# Reshaping a minibinder's interface with a prolamin-like protein

The surface we are covering is a mostly helical face of a prolamin-like domain-containing protein from Phaseolus coccineus. It offers several aromatic side chains, with small and charged residues among them, and an 86-residue minibinder lays two helices across it. Every structure here is a prediction, and every verdict on binding is computed from those structures, not measured.

Target sequence: MGSMKNLWLMLIISMAIKTGVSYQHLEAPIPSPSYKNYLTDCAARLHPKYCADQTYFDIFYGNETTSEECCKNLHVGVGKSCTDNLIKFVLASSPQFKKNETQIWRRINQIWNGCTA

Starting binder: NGELDEGERELLKAILGNILESLKYYAEKLKKKGKVEKAKKLLERAKIIVEELRDRGFDEEELEEAKKIVEEIEKIVEEAEEEASQ

Here is the predicted structure of the unmutated complex.
């Protein structure tokens, strides 16, 4: 990666600028673009360097084990509300994950309760 | 919700893109440690992430950046295999 920022951070900023008039229900009845910024920042926090893929594949695929270090990072670095909102968003984005919603919530709860902050 | 609006699509790309960058980062680390089989596992995960985007309606032009990262991971794995065979 480069010395400043990774390519994806620059891509996120560029795409946000290029997004024009939003769809009806995305006009954010909450009166602030800060909620969209909150979710974008939340997404960045879910992915500290080496924990992002481990937690993602544990939560959504059940084919990985989240280490104690990554579990603590969810507690301290990301937080419960941020974690829950990201999972809700990913579930809403995928009919396949939505069909497995109960197991996905079970796995994140097991991860969350499996360590102390 | 049955469809993602443009902002939701961009957020999804950001989320899955961060996972791809994490996979690339660790593939480079595993190559340096000579752990070829683990690096191959990360490549397979990267391919899964691209398919998740494709399954959610991103077309091939929209996937170009994600596919470039997968190609970079493929190259890292190839280099790791070559080094292990020396």
């Amino acid at each position: 990666m480069g010395s400043m920022k990774n390519l994806w951070l620059m891509l996120i900023i560029s795409m946000a600028i290029k997004t024009g008039v939003s769809y009806q229900h995305l006009e954010a009845p909450i009166p602030s673009p800060s909620y969209k910024n909150y979710l974008t920042d939340c997404a960045a926090r879910l992915h500290p360097k080496y924990c992002a893929d481990q937690t993602y594949f544990d939560i959504f695929y059940g084919n990985e084990t989240t280490s104690e270090e990554c579990c603590k990072n969810l507690h301290v670095g990301v937080g419960k509300s941020c974690t829950d909102n990201l999972i809700k968003f990913v579930l809403a984005s995928s009919p396949q994950f939505k069909k497995n919603e109960t197991q996905i919530w079970r796995r994140i709860n097991q991860i969350w309760n499996g360590c102390t902050a | 919700n049955g469809e993602l609006d443009e902002g939701e699509r961009e957020l999804l790309k950001a989320i899955l893109g961060n996972i791809l960058e994490s996979l690339k980062y660790y593939a480079e680390k595993l190559k340096k440690k000579g752990k070829v089989e683990k690096a191959k596992k990360l490549l397979e995960r990267a391919k899964i992430i691209v398919e998740e985007l494709r399954d959610r309606g991103f077309d091939e032009e929209e996937l170009e950046e994600a596919k470039k990262i997968v190609e970079e991971i493929e190259k890292i794995v190839e280099e790791a295999e070559e080094e292990a065979s020396q």

On the binder's first helix, E8, L11, L12 and I15 gather around target F89, while L16, I19, L23 and Y26 run past target Y56, D53 and Y50. On the second, R45, I48, I49 and E52 cover target Y56, F57, Y61 and E64, and binder R56 reaches target S93. All replacements are in the binder, each made on the current lead, the best design so far.

## Round 1: E21P

E21 sits in the first helix and has no lasting contact with the target. Against the starting design, E21P is predicted to make a far poorer binder. Proline finds no partner either, so the likely trouble is the backbone: lacking an amide hydrogen, it may distort a helix that carries much of the interface.

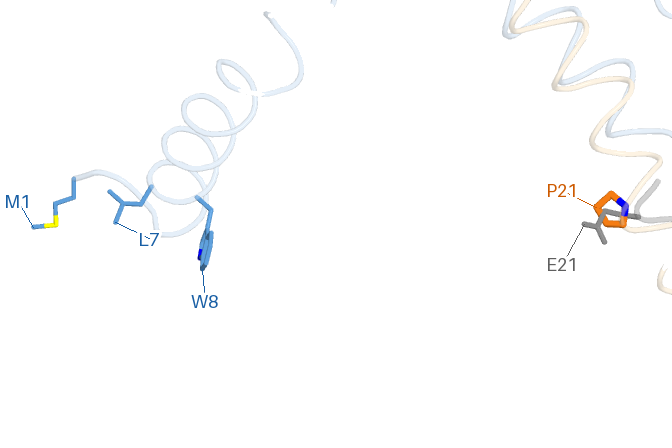
E21P with target M1, L7 and W8, showing the old side chain in gray, the new one in orange and target residues in blue. These views use one predicted model apiece and draw its polar contacts as dashes; some don't hold up in repeat predictions, and the text doesn't count them.

## Round 2: Y26Q and R45F

Y26 rests against target Y50, while R45 lies on target F57 and forms a salt bridge with E64. The computed effect of Y26Q with R45F is a large reduction in binding. The variant cannot be placed reliably, so its contacts are unknown. Losing an aromatic contact and a charge pair together is a plausible cause, but the blame cannot be divided.

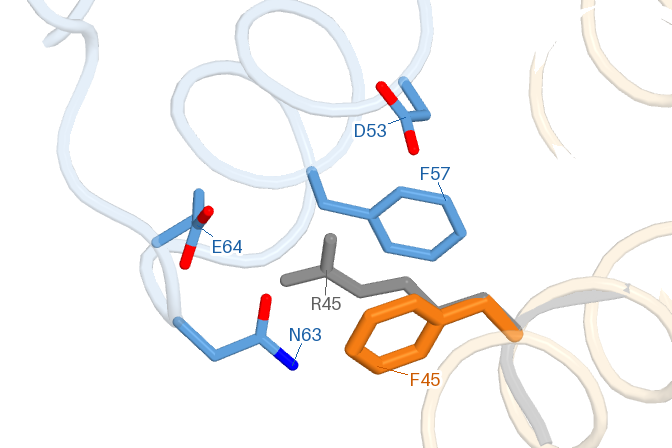
R45F, with the variant laid onto the earlier pose, near target D53, F57, N63 and E64.

## Round 3: R45D and E52Q

This pair reverses the charge facing target E64 and neutralizes E52, which hydrogen-bonds to target Y56 and Y61 and touches F97. The prediction is severely impaired binding. The binder takes a different pose, with D45 bonding to target Y61 and Q52 left without a steady partner. Repulsion from E64 and weaker bonds to the tyrosines could both contribute.

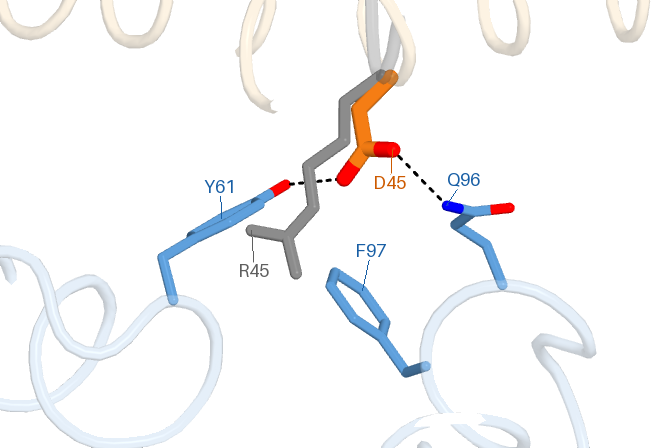
R45D, with the old binder laid onto the new pose, near target Y61, Q96 and F97.

## Round 4: L12M and Y26F

L12 leans on target F89, and Y26, farther along the first helix, on target Y50. In the model, the L12M and Y26F mutant looks like a step backward. Both keep their partners, with M12 adding target V90 and F26 adding D53, but binder R56 loses its packing and backbone hydrogen bond at target S93. That loss may outweigh the gains, though neither replacement is tested alone.

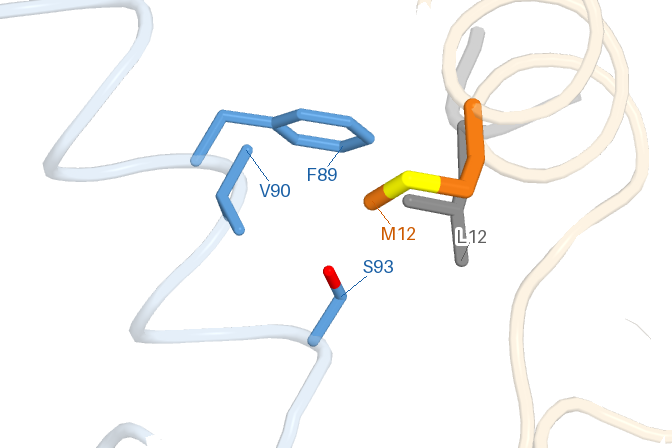
L12M beside target F89, V90 and S93.

## Round 5: G17L

G17 lies within the first helix and does not engage the target. G17L is predicted to leave binding about unchanged. The pose shifts and binder R56 picks up target P95, but the leucine makes no steady contact. Leucine generally suits a helix better than glycine, yet no benefit shows here, and the starting design remains the current lead.

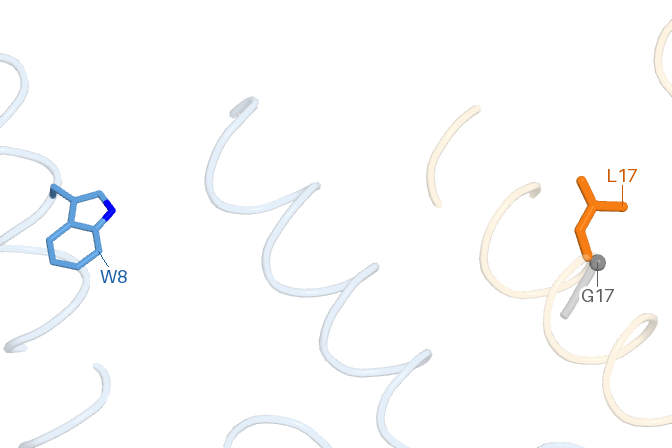
G17L with target W8.

## Round 6: L16K

L16, in the first helix, presses against target Y56. The modelled effect of L16K on binding is an improvement, and it is carried forward. K16 hydrogen-bonds to Y56, and binder S22 gains contact with target A52, while binder E52 and R56 lose their packing on target F97 and S93, respectively. Tyrosine has a polar hydroxyl as well as a ring, and a long, flexible donor probably serves it better here than leucine can.

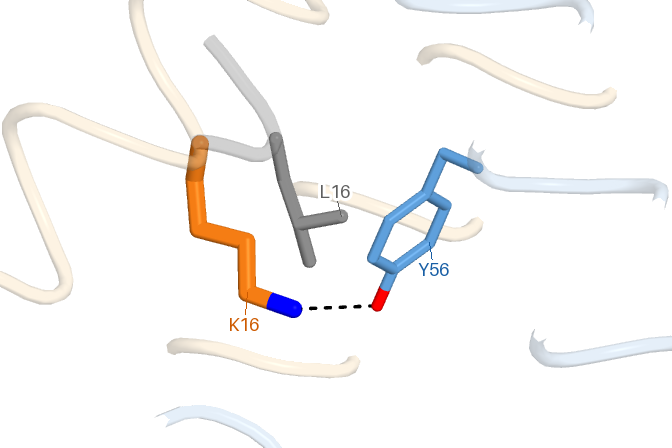
L16K beside target Y56.

## Round 7: N18R and L23I

In the first helix, N18 only grazes target A43 and A52, and L23 sits against target D53. The calculation for N18R with L23I returns essentially unaltered binding, so neither is kept. R18 reaches target A44 and I23 stays on D53, while binder R45 loses a hydrogen bond to the backbone of target N63. Small gains and losses may be cancelling.

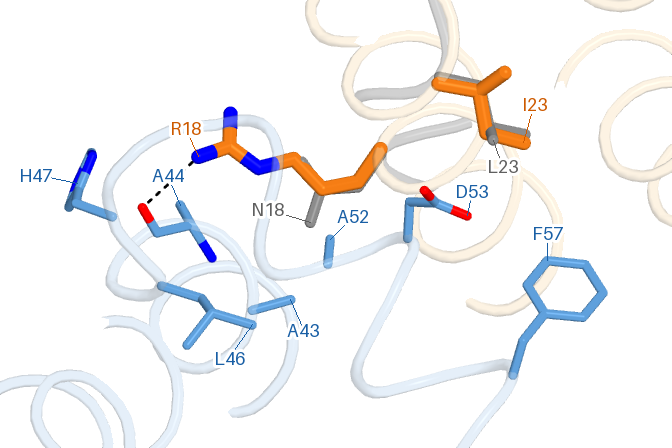
N18R and L23I among target A43, A44, A52 and D53.

## Round 8: E8A

E8, early in the first helix, touches target P31 and F89. As modelled, the E8A mutant looks like a wash, and the current lead stands. Alanine gives up P31 but still meets F89, which suggests that the carboxylate adds little.

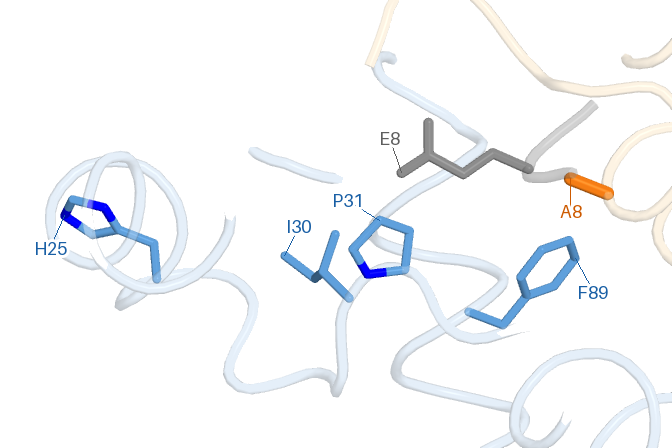
E8A near target H25, I30, P31 and F89.

## Round 9: G7E and R45K

G7 has no regular partner, whereas R45 covers target F57, pairs with E64 and bonds to the N63 backbone. Against the current lead, G7E with R45K is expected to bind about equally well, and is not adopted. E7 hydrogen-bonds to target S32 and touches P33, and K45 keeps F57 while bridging to target D53 and E64. Lysine seems able to do much of arginine's job.

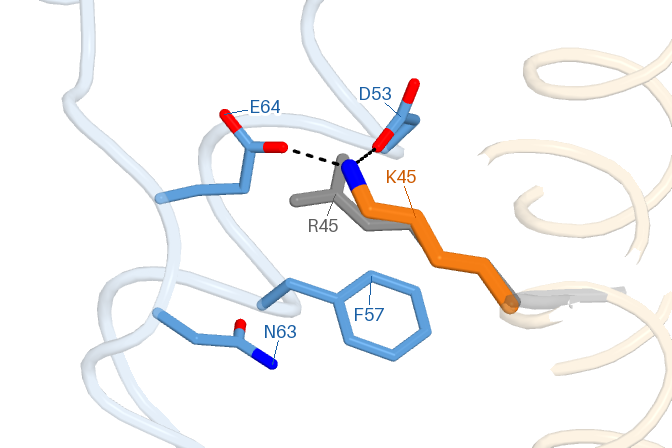
R45K among target D53, F57, N63 and E64.

## Round 10: G7E

Here G7, unengaged near the start of the first helix, is replaced alone. The predicted effect of G7E is neutral, so glycine stays. This time E7 forms a salt bridge with target K36. Its change of partners suggests a mobile, exposed side chain whose contacts gain little over those with water.

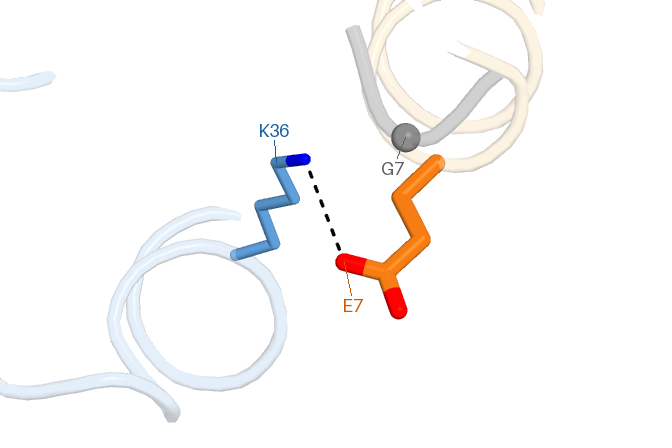
G7E beside target K36.

## Round 11: N18R and Y26N

In the current lead, N18 brushes target A43 and A52, and Y26 only skims target Y50 and D53. For N18R with Y26N, the model gives improved binding, and both join L16K in the lead.

R18 lies across target A43 and A44 and bonds to the A43 backbone. N26 bonds to the backbone of target Y50 and to D53, and binder D5 gains a salt bridge with target K36. Turning two marginal contacts into hydrogen bonds probably explains the gain. The neutral result for N18R with L23I hints that N26 matters, but no variant isolates it.

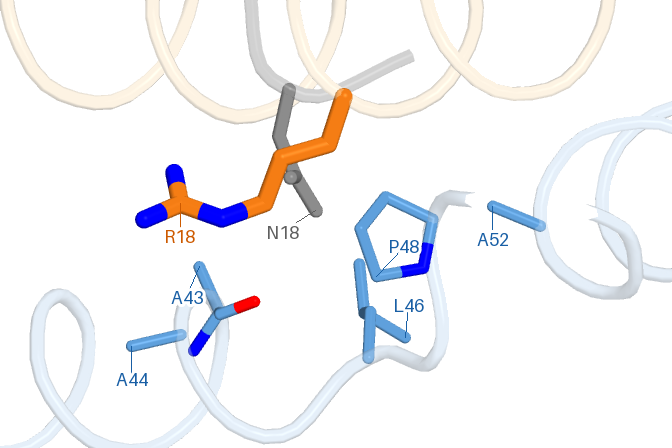
N18R among target A43, A44, L46, P48 and A52.

## Round 12: E8A

In this lead, E8 contacts only target F89. The E8A mutant again looks like a draw in the prediction and is not retained. A8 preserves that contact, so the part of the side chain nearest the backbone appears to be enough.

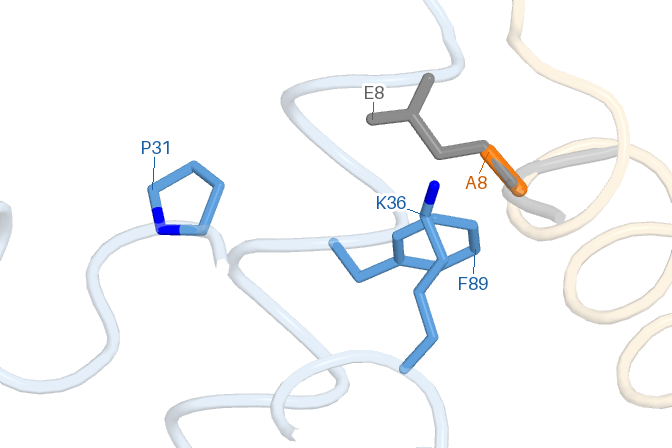
E8A near target P31, K36 and F89.

## Round 13: R18K and R45L

R18 holds target A43 and A44, and R45 engages target F57, N63 and E64. R18K with R45L is predicted to leave binding much as it is, and both arginines stay. K18 touches target A44 and L46, while L45 still lies against F57 and E64. Binder K41 takes over the N63 backbone bond and the E64 salt bridge, which may be why losing the charge at position 45 is tolerated here.

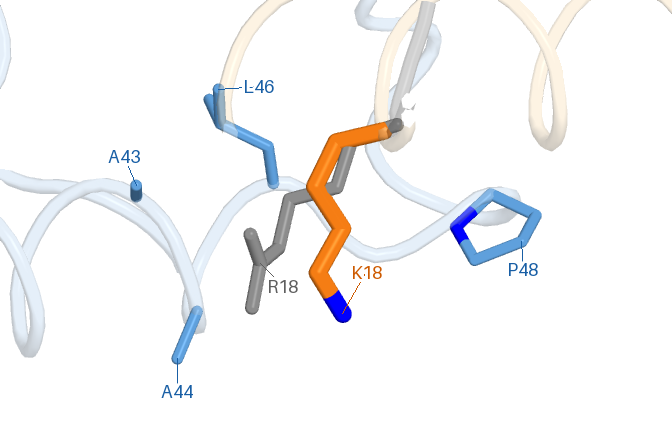
R18K beside target A43, A44, L46 and P48.

## Round 14: E52I

E52, in the second helix, rests against target Y56 and Y61 and hydrogen-bonds to both. Judged against the current lead, the computed effect of E52I is a reduction in binding. Isoleucine hardly reaches those tyrosines or target Q96, and binder I48 loses its hold on Y61. The site apparently needs an acceptor for the tyrosine hydroxyls, which a hydrocarbon cannot supply.

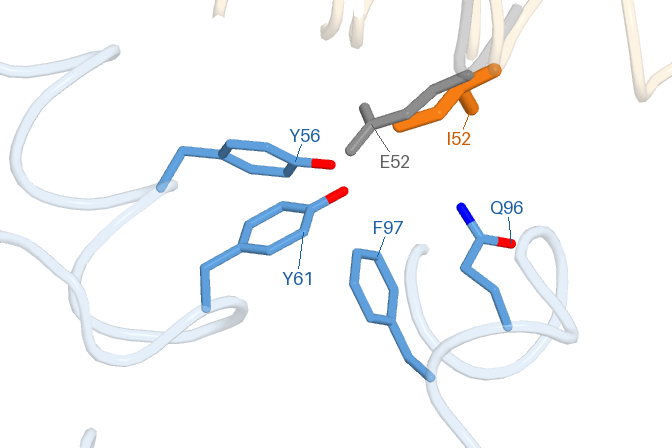
E52I among target Y56, Y61, Q96 and F97.

## Round 15: D5E and S22I

D5, in the loop before the first helix, pairs with target K36. S22 nestles against target A52 and D53, bonding to both backbones and to the D53 side chain. The prediction for D5E with S22I is impaired binding. The K36 bridge disappears, I22 meets target H47, P48 and A52 without hydrogen bonds, and binder R18 and I19 lose packing. Isoleucine may be too bulky and nonpolar for this spot, though the lost bridge could also matter.

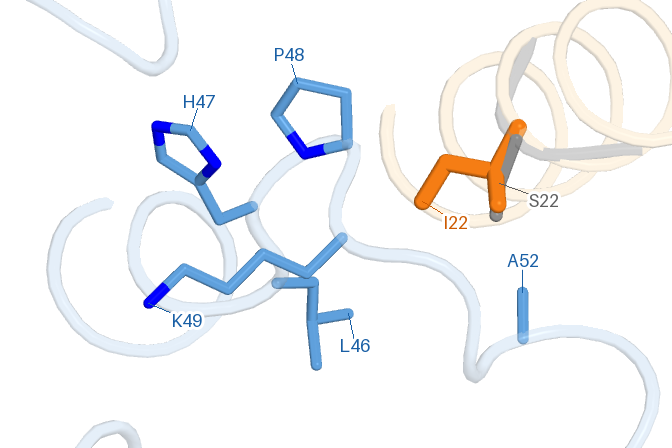
S22I, with the old binder laid onto the new pose, near target H47, P48, K49 and A52.

## Round 16: I19F

I19 sits midway along the first helix against target D53 and Y56. In the model, I19F looks like a setback. The ring keeps Y56 and reaches target L46 and A52 but leaves D53. Binder Y25 loses target Y50, although binder E52 regains target F97. The larger side chain probably disturbs how the helix seats.

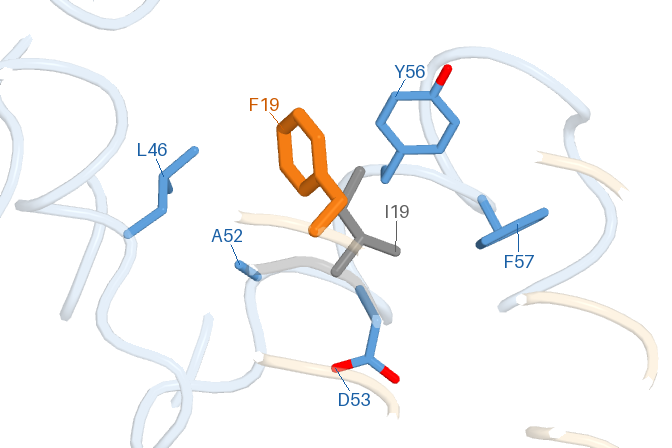
I19F among target L46, A52, D53, Y56 and F57.

## Round 17: S22T and R45K

S22 hydrogen-bonds to target A52 and D53, and R45 contacts target F57, N63 and E64. Against the current lead, S22T with R45K is predicted to make a poorer binder. T22 touches target Y50, A52 and D53 but forms none of serine's bonds, while K45 keeps F57 and E64 and loses N63. Since R45K is tolerated in round 9, threonine's extra methyl is the likelier culprit, though that comparison involves an earlier lead.

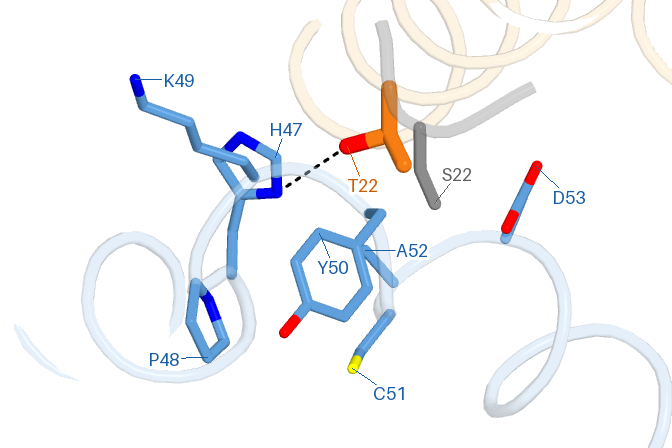
S22T beside target Y50, C51, A52 and D53.

## The design with L16K, N18R and Y26N

The best design overall is the one from round 11, carrying L16K, N18R and Y26N. It is predicted to bind better than the start, and its interface is modelled with confidence.

Final binder: NGELDEGERELLKAIKGRILESLKYNAEKLKKKGKVEKAKKLLERAKIIVEELRDRGFDEEELEEAKKIVEEIEKIVEEAEEEASQ

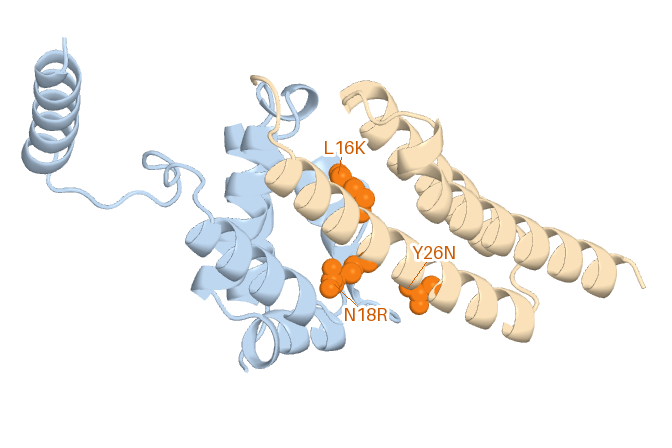
The final complex, with the target pale blue, the binder pale orange and the side chains of K16, R18 and N26 as orange spheres.

## What this target wants

The predictions favor hydrophobic packing supported by well-placed hydrogen bonds. Binder L11, L12 and I15 surround target F89, and binder I19, I48 and I49 cover target Y56, F57 and Y61, though most of these positions are never varied. The clearest preferences, each from a single replacement, are lysine at 16 to bond with target Y56, glutamate at 52 to bond with Y56 and Y61, and isoleucine over phenylalanine at 19.

Paired replacements suggest a small serine at 22 against target A52 and D53, and arginine at 18 together with asparagine at 26 to reach the target's backbone. Target E64 seems to want a positive partner, from binder position 45 or 41. The changes tried at 7, 8 and 17 make little predicted difference.

The models argue against proline within the first helix, extra bulk at 19 and a hydrophobe at 52, and less certainly against branching at 22 or an acidic or aromatic residue at 45. Added packing alone does not help in these predictions, whereas both improvements come with new hydrogen bonds from residues already facing the target.